Recognition of a Nocardia nitroreductase by a nanobody

The site on this Nocardia nitroreductase posed a problem of mixed chemistry. Its helices, strands and loops brought together aliphatic side chains that gain from burial, tyrosines with polar hydroxyls, and basic groups that are costly to remove from water. The binder was a 112-residue nanobody, and both chains are numbered sequentially. Every structure and effect reported here came from a computational prediction of the interface, and none was measured.

Target sequence: MERIFAGLNASLYRVSGGKLGGRLGKAPILLLTTVGRKSGQRRTSPLLYRQEGDRYLIAGSHRGTPTHPDWVLNLRANPDAEVQINSKTIPVTATELSPAERDAAWPGLDAMYPSFADYRSKTDRTIPIFALVPRSDGSAGPR

Starting nanobody: EVQLVESGGGLVQAGGSLRLSCVASGIGASLDFMAWYRQPPGNERDWVATILFGVPYYADSVKGRFTVSRDNAKNTLYLQMNSLEPEDTATYYCWDGDDDIWGQGTLVTVSS

Predicted starting complex, target first:
Amino acid sequence: MERIFAGLNASLYRVSGGKLGGRLGKAPILLLTTVGRKSGQRRTSPLLYRQEGDRYLIAGSHRGTPTHPDWVLNLRANPDAEVQINSKTIPVTATELSPAERDAAWPGLDAMYPSFADYRSKTDRTIPIFALVPRSDGSAGPR
Amino acid sequence: EVQLVESGGGLVQAGGSLRLSCVASGIGASLDFMAWYRQPPGNERDWVATILFGVPYYADSVKGRFTVSRDNAKNTLYLQMNSLEPEDTATYYCWDGDDDIWGQGTLVTVSS
């Protein structure tokens, strides 16, 4: 776990061109940072997002495996998080979509990334979708 | 557990082309976050290219010459290498970013 997390951070740094989130901004990919509910350590994951007005939708597909990704569990425990988009760090509050909202959101996510549909077929787990809404509380530092 | 097997390496003359393959298998295997790295003889492992949710990213040294792509039906990641130079000589490794798993590597030798 810790080794994978450390390696992921190094690769994200390289993919970003030496600035977290820099090169990722050419695609609808954000870096979600949550606080681990068990460890207290920050965890950063690259996720596809679909912008819907002033909020960002992300899916907890976890490649269709039977368990939720850690960030789902972390957001359920603490919905306050950060995202990095286009070299900009934005504090967000996460809200898990209701079943009706989730079902309505899938066509747009599937169009963006068809593998999402494949991942749903691989598991009995209901894959959650979260809406990330920017906070204006001023807790994030300036860019 | 995810396993990665690279193939396609070999000896090629400068200016030539090679296509490397990396087959991913095992529970949780996917091509969502995959990369190619290379280790030149006597040197550290260097990043070459990444594919992240189908979007490619390249090191400046290979941009325009190398293309990373994937075939989800075959669970295979590719690296098309064109206009090869002797400086491209290295062992090329496939990496799975989701599980931090490496393949065993495939040797590419570019001769003048």
């Amino acid at each position: 776990m810790e080794r994978i997390f450390a390696g992921l951070n190094a690769s994200l740094y390289r993919v970003s061109g030496g600035k977290l989130g820099g090169r990722l901004g050419k695609a609808p990919i954000l870096l979600l940072t949550t606080v681990g509910r068990k460890s207290g350590q920050r965890r950063t994951s690259p996720l596809l997002y679909r912008q819907e007005g002033d909020r960002y939708l992300i899916a907890g597909s976890h490649r269709g495996t039977p368990t939720h990704p850690d960030w789902v569990l972390n957001l359920r425990a603490n919905p306050d998080a950060e995202v990095q988009i286009n070299s900009k760090t934005i504090p967000v509050t996460a809200t898990e979509l209701s079943p009706a909202e989730r079902d309505a959101a899938w066509p747009g996510l599937d169009a963006m990334y068809p593998s999402f549909a494949d991942y749903r077929s691989k598991t009995d787990r209901t894959i959650p979708i979260f809406a990330l809404v920017p906070r204006s509380d001023g807790s994030a530092g300036p860019r | 557990e995810v396993q990665l097997v690279e193939s396609g390496g070999g000896l090629v003359q400068a200016g030539g082309s090679l296509r490397l393959s990396c087959v991913a298998s095992g529970i949780g295997a996917s091509l969502d976050f995959m990369a190619w790295y290379r280790q030149p003889p006597g040197n550290e492992r260097d990043w070459v290219a990444t594919i992240l949710f189908g979007v490619p990213y390249y090191a400046d040294s290979v941009k325009g010459r190398f293309t990373v792509s994937r075939d989800n039906a075959k669970n295979t990641l590719y690296l098309q290498m064109n206009s090869l130079e002797p400086e491209d000589t290295a062992t090329y490794y496939c990496w799975d970013g989701d599980d931090d798993i490496w393949g065993q590597g495939t040797l590419v030798t570019v001769s003048s």

Each round applied two mutations to the running best, initially the starting nanobody, so no outcome could be assigned to one mutation alone. Mutated residues always belong to the binder.

Round 1. In CDR1, Ser30 to Arg was combined with Asp32 to Tyr. The serine had rested against target Arg63, and the aspartate had hydrogen-bonded to target Tyr113 and Tyr119. The calculation strongly disfavored the pair and could not place the binder reliably. Charge repulsion at position 30 and crowding at 32 were plausible causes.

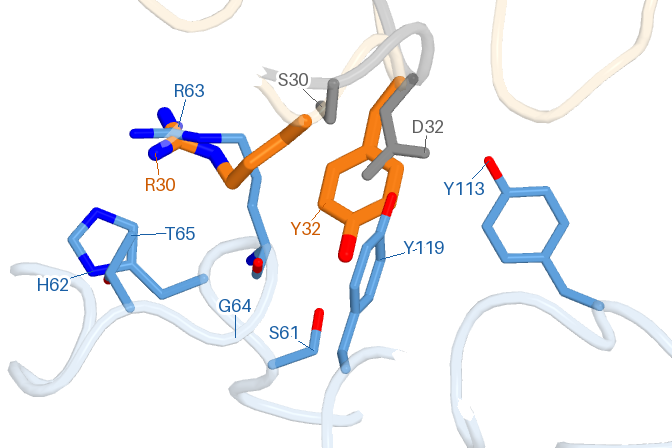
Ser30 to Arg and Asp32 to Tyr, overlaid on the earlier pose near target Arg63, Tyr113 and Tyr119, with old side chains gray, new ones orange and target residues blue. Throughout, dashed lines are the polar contacts of just the one model drawn; the discussion ignores those that don't recur across predictions.

Round 2. Asp32 to Glu lengthened the acid between the two target tyrosines, while Val55 to Gln replaced a CDR2 contact with target Ala27. The variant came out behind in the prediction. Glu32 kept both hydrogen bonds and touched target Arg63, but Gln55 only grazed the target. The binder shifted, losing contacts from Trp47, Thr50 and Arg70, perhaps to accommodate the longer side chains.

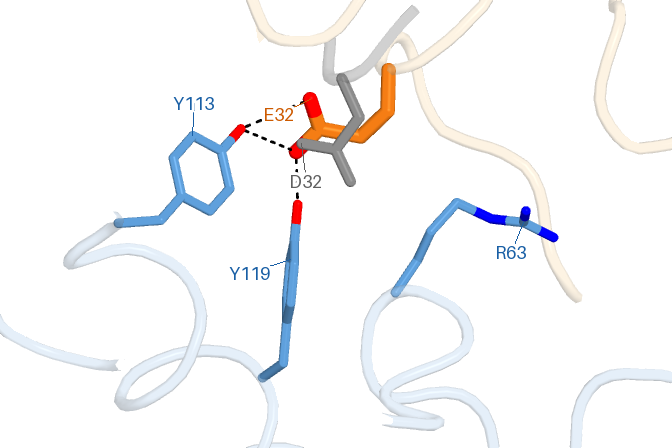
Asp32 to Glu with target Arg63, Tyr113 and Tyr119.

Round 3. Asp98 to Arg and Asp99 to Asn altered two CDR3 residues that formed salt bridges with target Arg63. A large predicted loss followed, with no dependable pose. Removing two negative charges and adding a positive one probably left the target arginine poorly compensated.

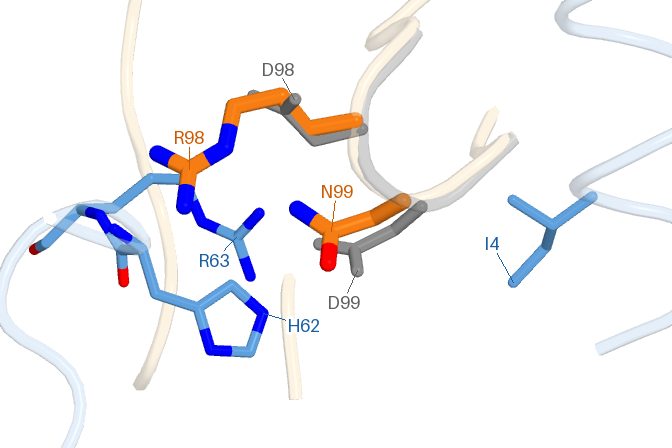
Asp98 to Arg and Asp99 to Asn, overlaid on the earlier pose near target His62 and Arg63.

Round 4. Ser30 to Trp and Asp99 to Ser changed two neighbors of target Arg63, one packed against it and the other paired with its charge. This combination was disfavored by the calculation. Trp30 reached target Arg63, Tyr119 and Lys122, and binder Asp96 gained a salt bridge to the arginine, but Ser99 had no stable partner. The added contacts may not have repaid the loss of an acid.

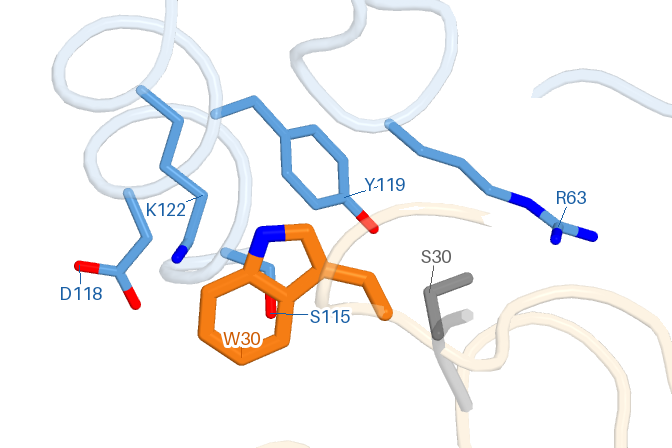
Ser30 to Trp with target Arg63, Tyr119 and Lys122.

Round 5. Ser30 to Gly removed the side chain lying against target Arg63, and Tyr58 to Asn replaced a CDR2 ring that brushed target Arg23. The result was a predicted gain, and the variant became the running best. Neither new residue made much contact, but binder Ile27 now met target Arg63, while binder Ala29 formed a backbone-to-backbone hydrogen bond with it and lay against target Tyr119. Glycine may have let CDR1 settle differently, although the loop gave up its hydrogen bond from Gly28.

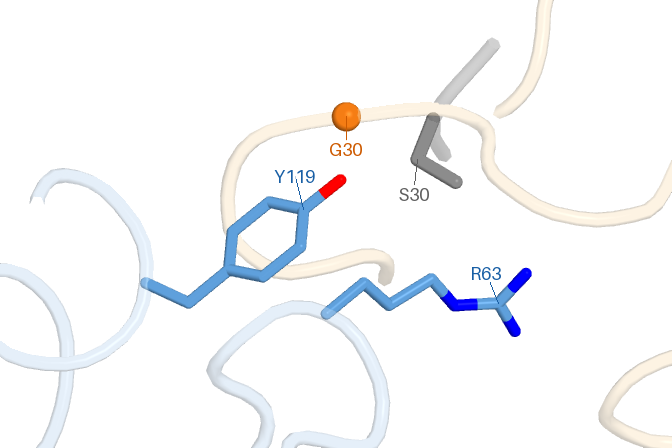
Ser30 to Gly with target Arg63 and Tyr119.

Round 6. Val55 to Phe enlarged a residue now only just touching target Ala27, and Asp98 to Arg reversed a charge paired with target Arg63. The variant fell far behind in the prediction, its placement uncertain. The charge reversal, shared with round 3, was the likelier cause.

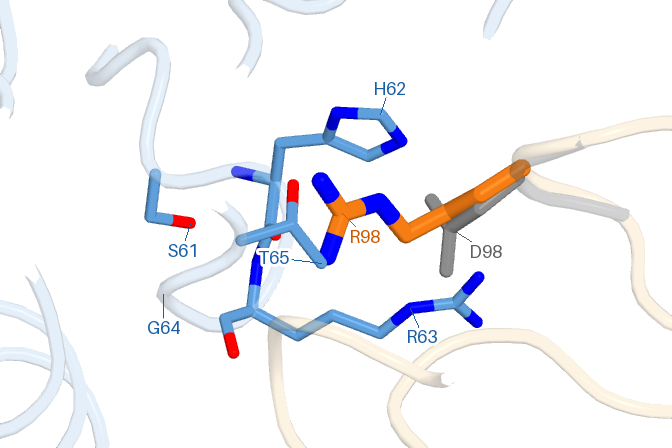
Asp98 to Arg, overlaid on the earlier pose near target His62, Arg63 and Gly64.

Round 7. Ile27 to Thr changed a CDR1 contact with target Arg63, and Phe53 to Trp enlarged the CDR2 ring lying on target Leu47, Leu48 and Tyr113. The calculation favored the pair, and both were carried forward. Trp53 retained those contacts, added target Ile29 and Phe116, and hydrogen-bonded to the backbone of target Pro46. An indole offers more surface and an NH donor, which plausibly suited this hydrophobic patch. Thr27 only skimmed target Pro66, and the backbone bond to target Arg63 passed from binder Ala29 back to Gly28.

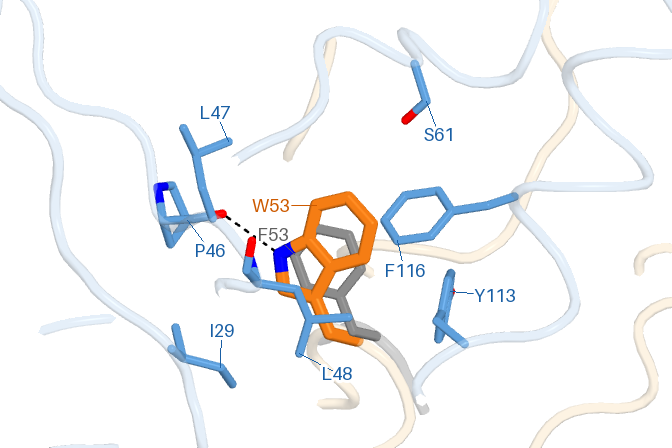
Phe53 to Trp with target Ile29, Pro46, Leu47, Leu48, Tyr113 and Phe116.

Round 8. Asp32 to Gly removed the partner of target Tyr113 and Tyr119, while Asp96 to Gln neutralized a CDR3 residue by now salt-bridged to target Arg63. The predicted loss was large, and no trustworthy pose emerged. Two polar anchors had probably been weakened at once.

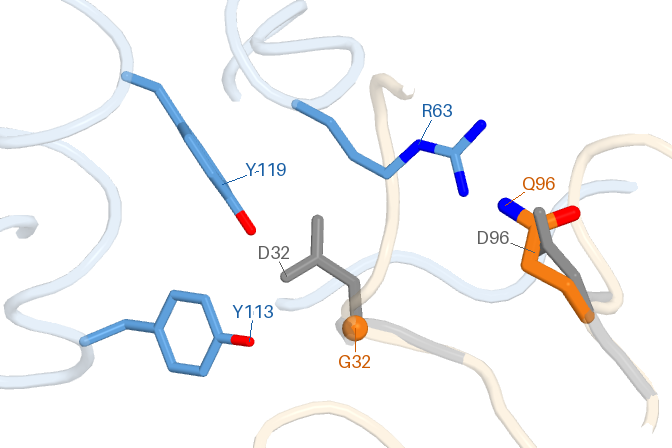
Asp32 to Gly and Asp96 to Gln, overlaid on the earlier pose near target Arg63, Tyr113 and Tyr119.

Round 9. Asp32 to Glu, at the two target tyrosines, was paired with Asp99 to Asn, at a salt bridge to target Arg63. This variant was heavily disfavored and could not be positioned with confidence. Both mutations had appeared in earlier losses, suggesting that length mattered at 32, charge at 99, or both.

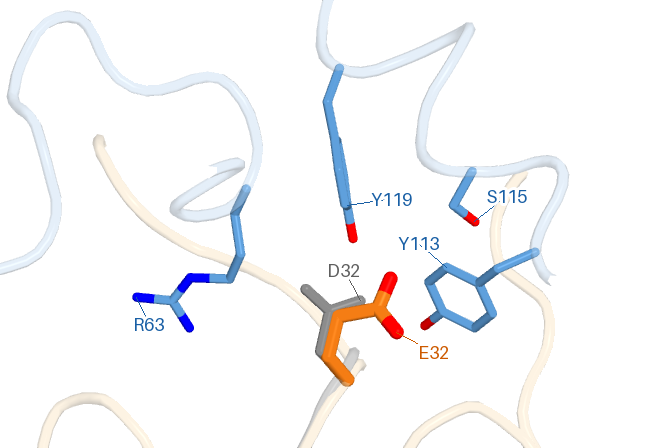
Asp32 to Glu, overlaid on the earlier pose near target Arg63, Tyr113 and Tyr119.

Round 10. Trp53 to Leu replaced the ring spanning the target's hydrophobic patch, and Asp99 to Glu lengthened an acid paired with target Arg63. The prediction put the variant far behind and left its pose unresolved. Leucine could not offer the indole's hydrogen bond or breadth, and glutamate may have misplaced an otherwise suitable charge.

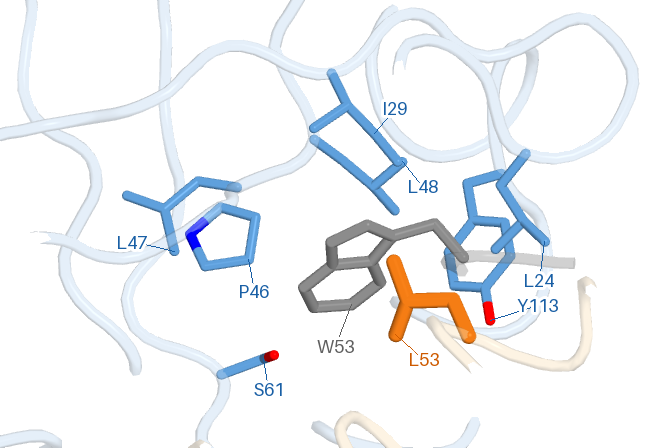
Trp53 to Leu with target Ile29, Pro46, Leu47, Leu48 and Tyr113.

Round 11. In CDR3, Trp95 to His altered a ring resting on target Gly7, Leu8 and Ser11, and Asp100 to Phe replaced an acid in faint contact with target Phe5, Ala6 and Gly7. A large predicted loss resulted, without a credible pose. The smaller, more polar histidine may have covered the target helix poorly, and another negative charge was gone.

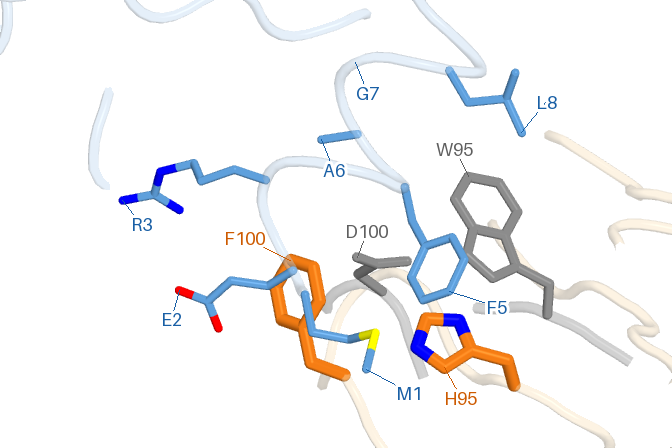
Trp95 to His and Asp100 to Phe with target Arg3, Phe5, Gly7 and Leu8.

Round 12. Gly28 to Leu added a side chain where the CDR1 backbone hydrogen-bonded to target Arg63, and Val55 to Ile extended the contact residue at target Ala27. The variant came out ahead in the prediction and became the running best. Leu28 lay against target Arg63, while binder Ala29 recovered its backbone bond to that residue and its contacts with target Tyr119 and Lys122. Ile55 made only glancing contact, but binder Lys63 no longer sat near the like charge of target Arg23. Packing against the arginine's aliphatic stem may have helped seat CDR1.

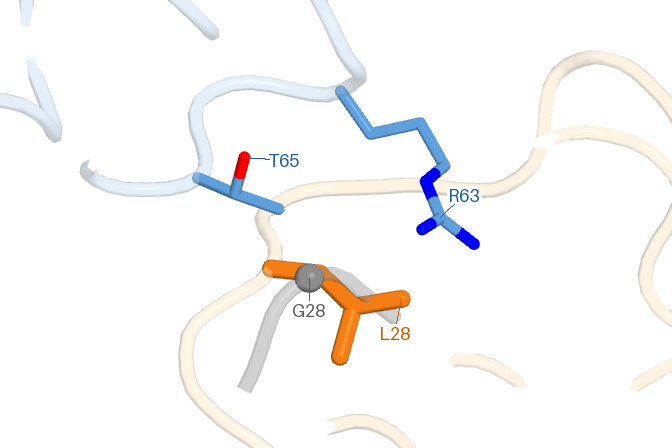
Gly28 to Leu with target Arg63 and Thr65.

Round 13. Gly97 to Asn changed a CDR3 residue that grazed target Phe5, and Asp98 to Glu lengthened a salt-bridge partner of target Arg63. The calculation strongly disfavored them. Asn97 found no lasting contact. Glu98 hydrogen-bonded to target His62 and still touched Arg63, but the salt bridge disappeared, as did binder Ala29's backbone bond. Retaining the charge was apparently insufficient once the loop geometry changed.

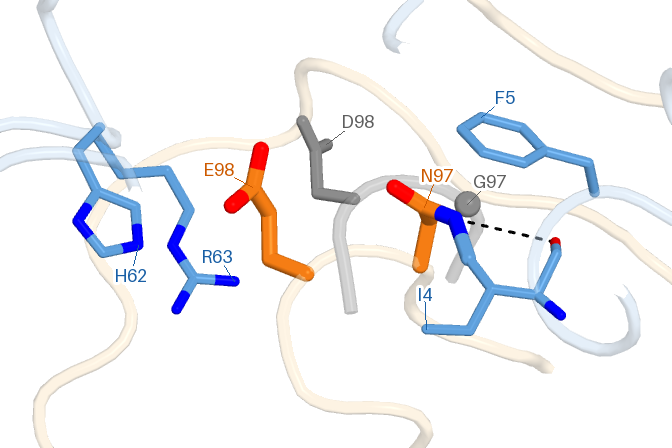
Gly97 to Asn and Asp98 to Glu with target Phe5, His62 and Arg63.

Round 14. Asp96 to Ser and Asp100 to Leu replaced acids that, respectively, paired with target Arg63 and rested against target Arg3. The predicted loss was again large, and the binding mode was indeterminate. CDR3 had probably lost charge complementarity with these basic residues.

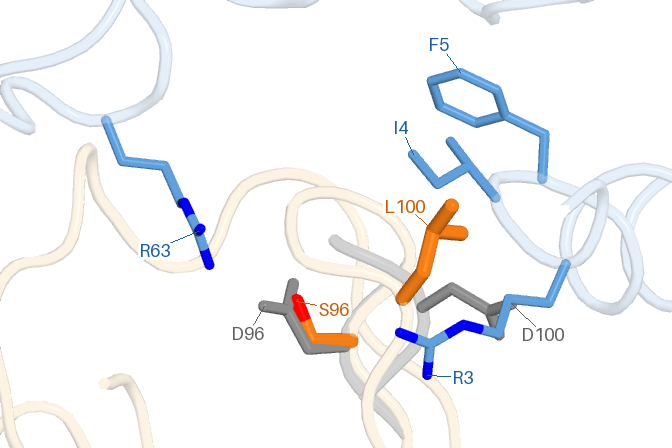
Asp96 to Ser and Asp100 to Leu, overlaid on the earlier pose near target Arg3 and Arg63.

Round 15. Asp32 to Tyr replaced the acid contacting target Arg63, Tyr113 and Tyr119, and Leu52 to Pro altered a CDR2 residue lying on target Ile29 and Pro46. The variant finished far behind in the prediction, with no reliable placement. Tyrosine may have been too bulky, as in round 1, and proline may have distorted the backbone next to binder Trp53.

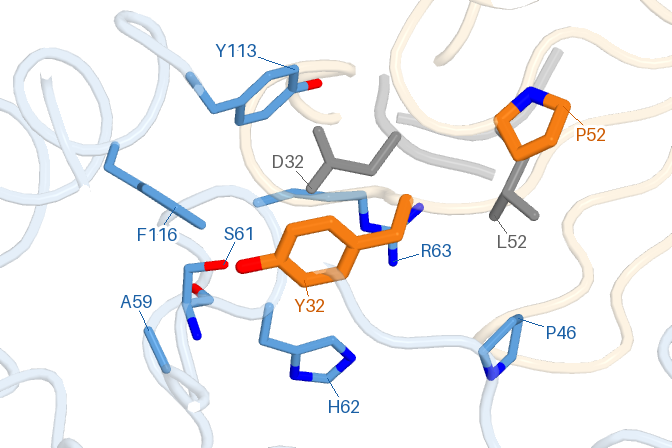
Asp32 to Tyr and Leu52 to Pro, overlaid on the earlier pose near target Pro46, Arg63 and Tyr113.

The best design overall was that of round 12, which came out far ahead of the start and had a confidently predicted interface. It carried Ile27 to Thr, Gly28 to Leu, Ser30 to Gly, Phe53 to Trp, Val55 to Ile and Tyr58 to Asn.

Final nanobody: EVQLVESGGGLVQAGGSLRLSCVASGTLAGLDFMAWYRQPPGNERDWVATILWGIPYNADSVKGRFTVSRDNAKNTLYLQMNSLEPEDTATYYCWDGDDDIWGQGTLVTVSS

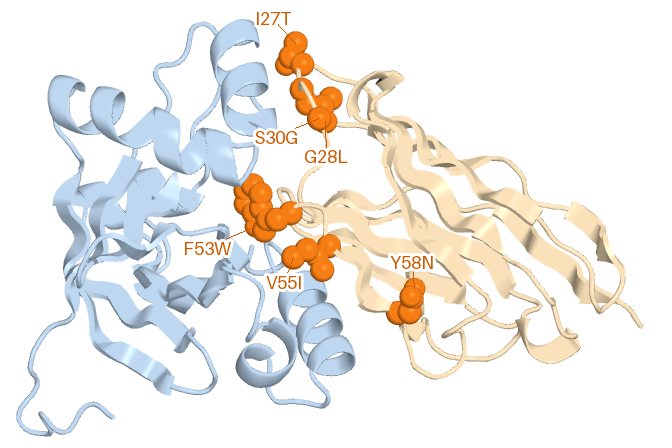
The final complex, with the target pale blue, the binder pale orange and side chains that differ from the start as orange spheres.

The predictions favored a binder that surrounded target Arg63, with aspartates at 96, 98 and 99 meeting its charge, leucine at 28 packed against it, and the backbone of Ala29 bonded to it beside a glycine at 30. They favored aspartate at binder position 32 for target Tyr113 and Tyr119, and tryptophan at 53, next to Leu52, for the hydrophobic patch around target Pro46 and Leu48. Binder Trp95 and Asp100 were retained against the target's N-terminal segment. Subject to the pairing of every mutation with another, the calculations argued against neutralizing or reversing the binder's interface aspartates, lengthening them to glutamate, placing bulk at 30 or 32, introducing proline at 52, and shrinking either tryptophan.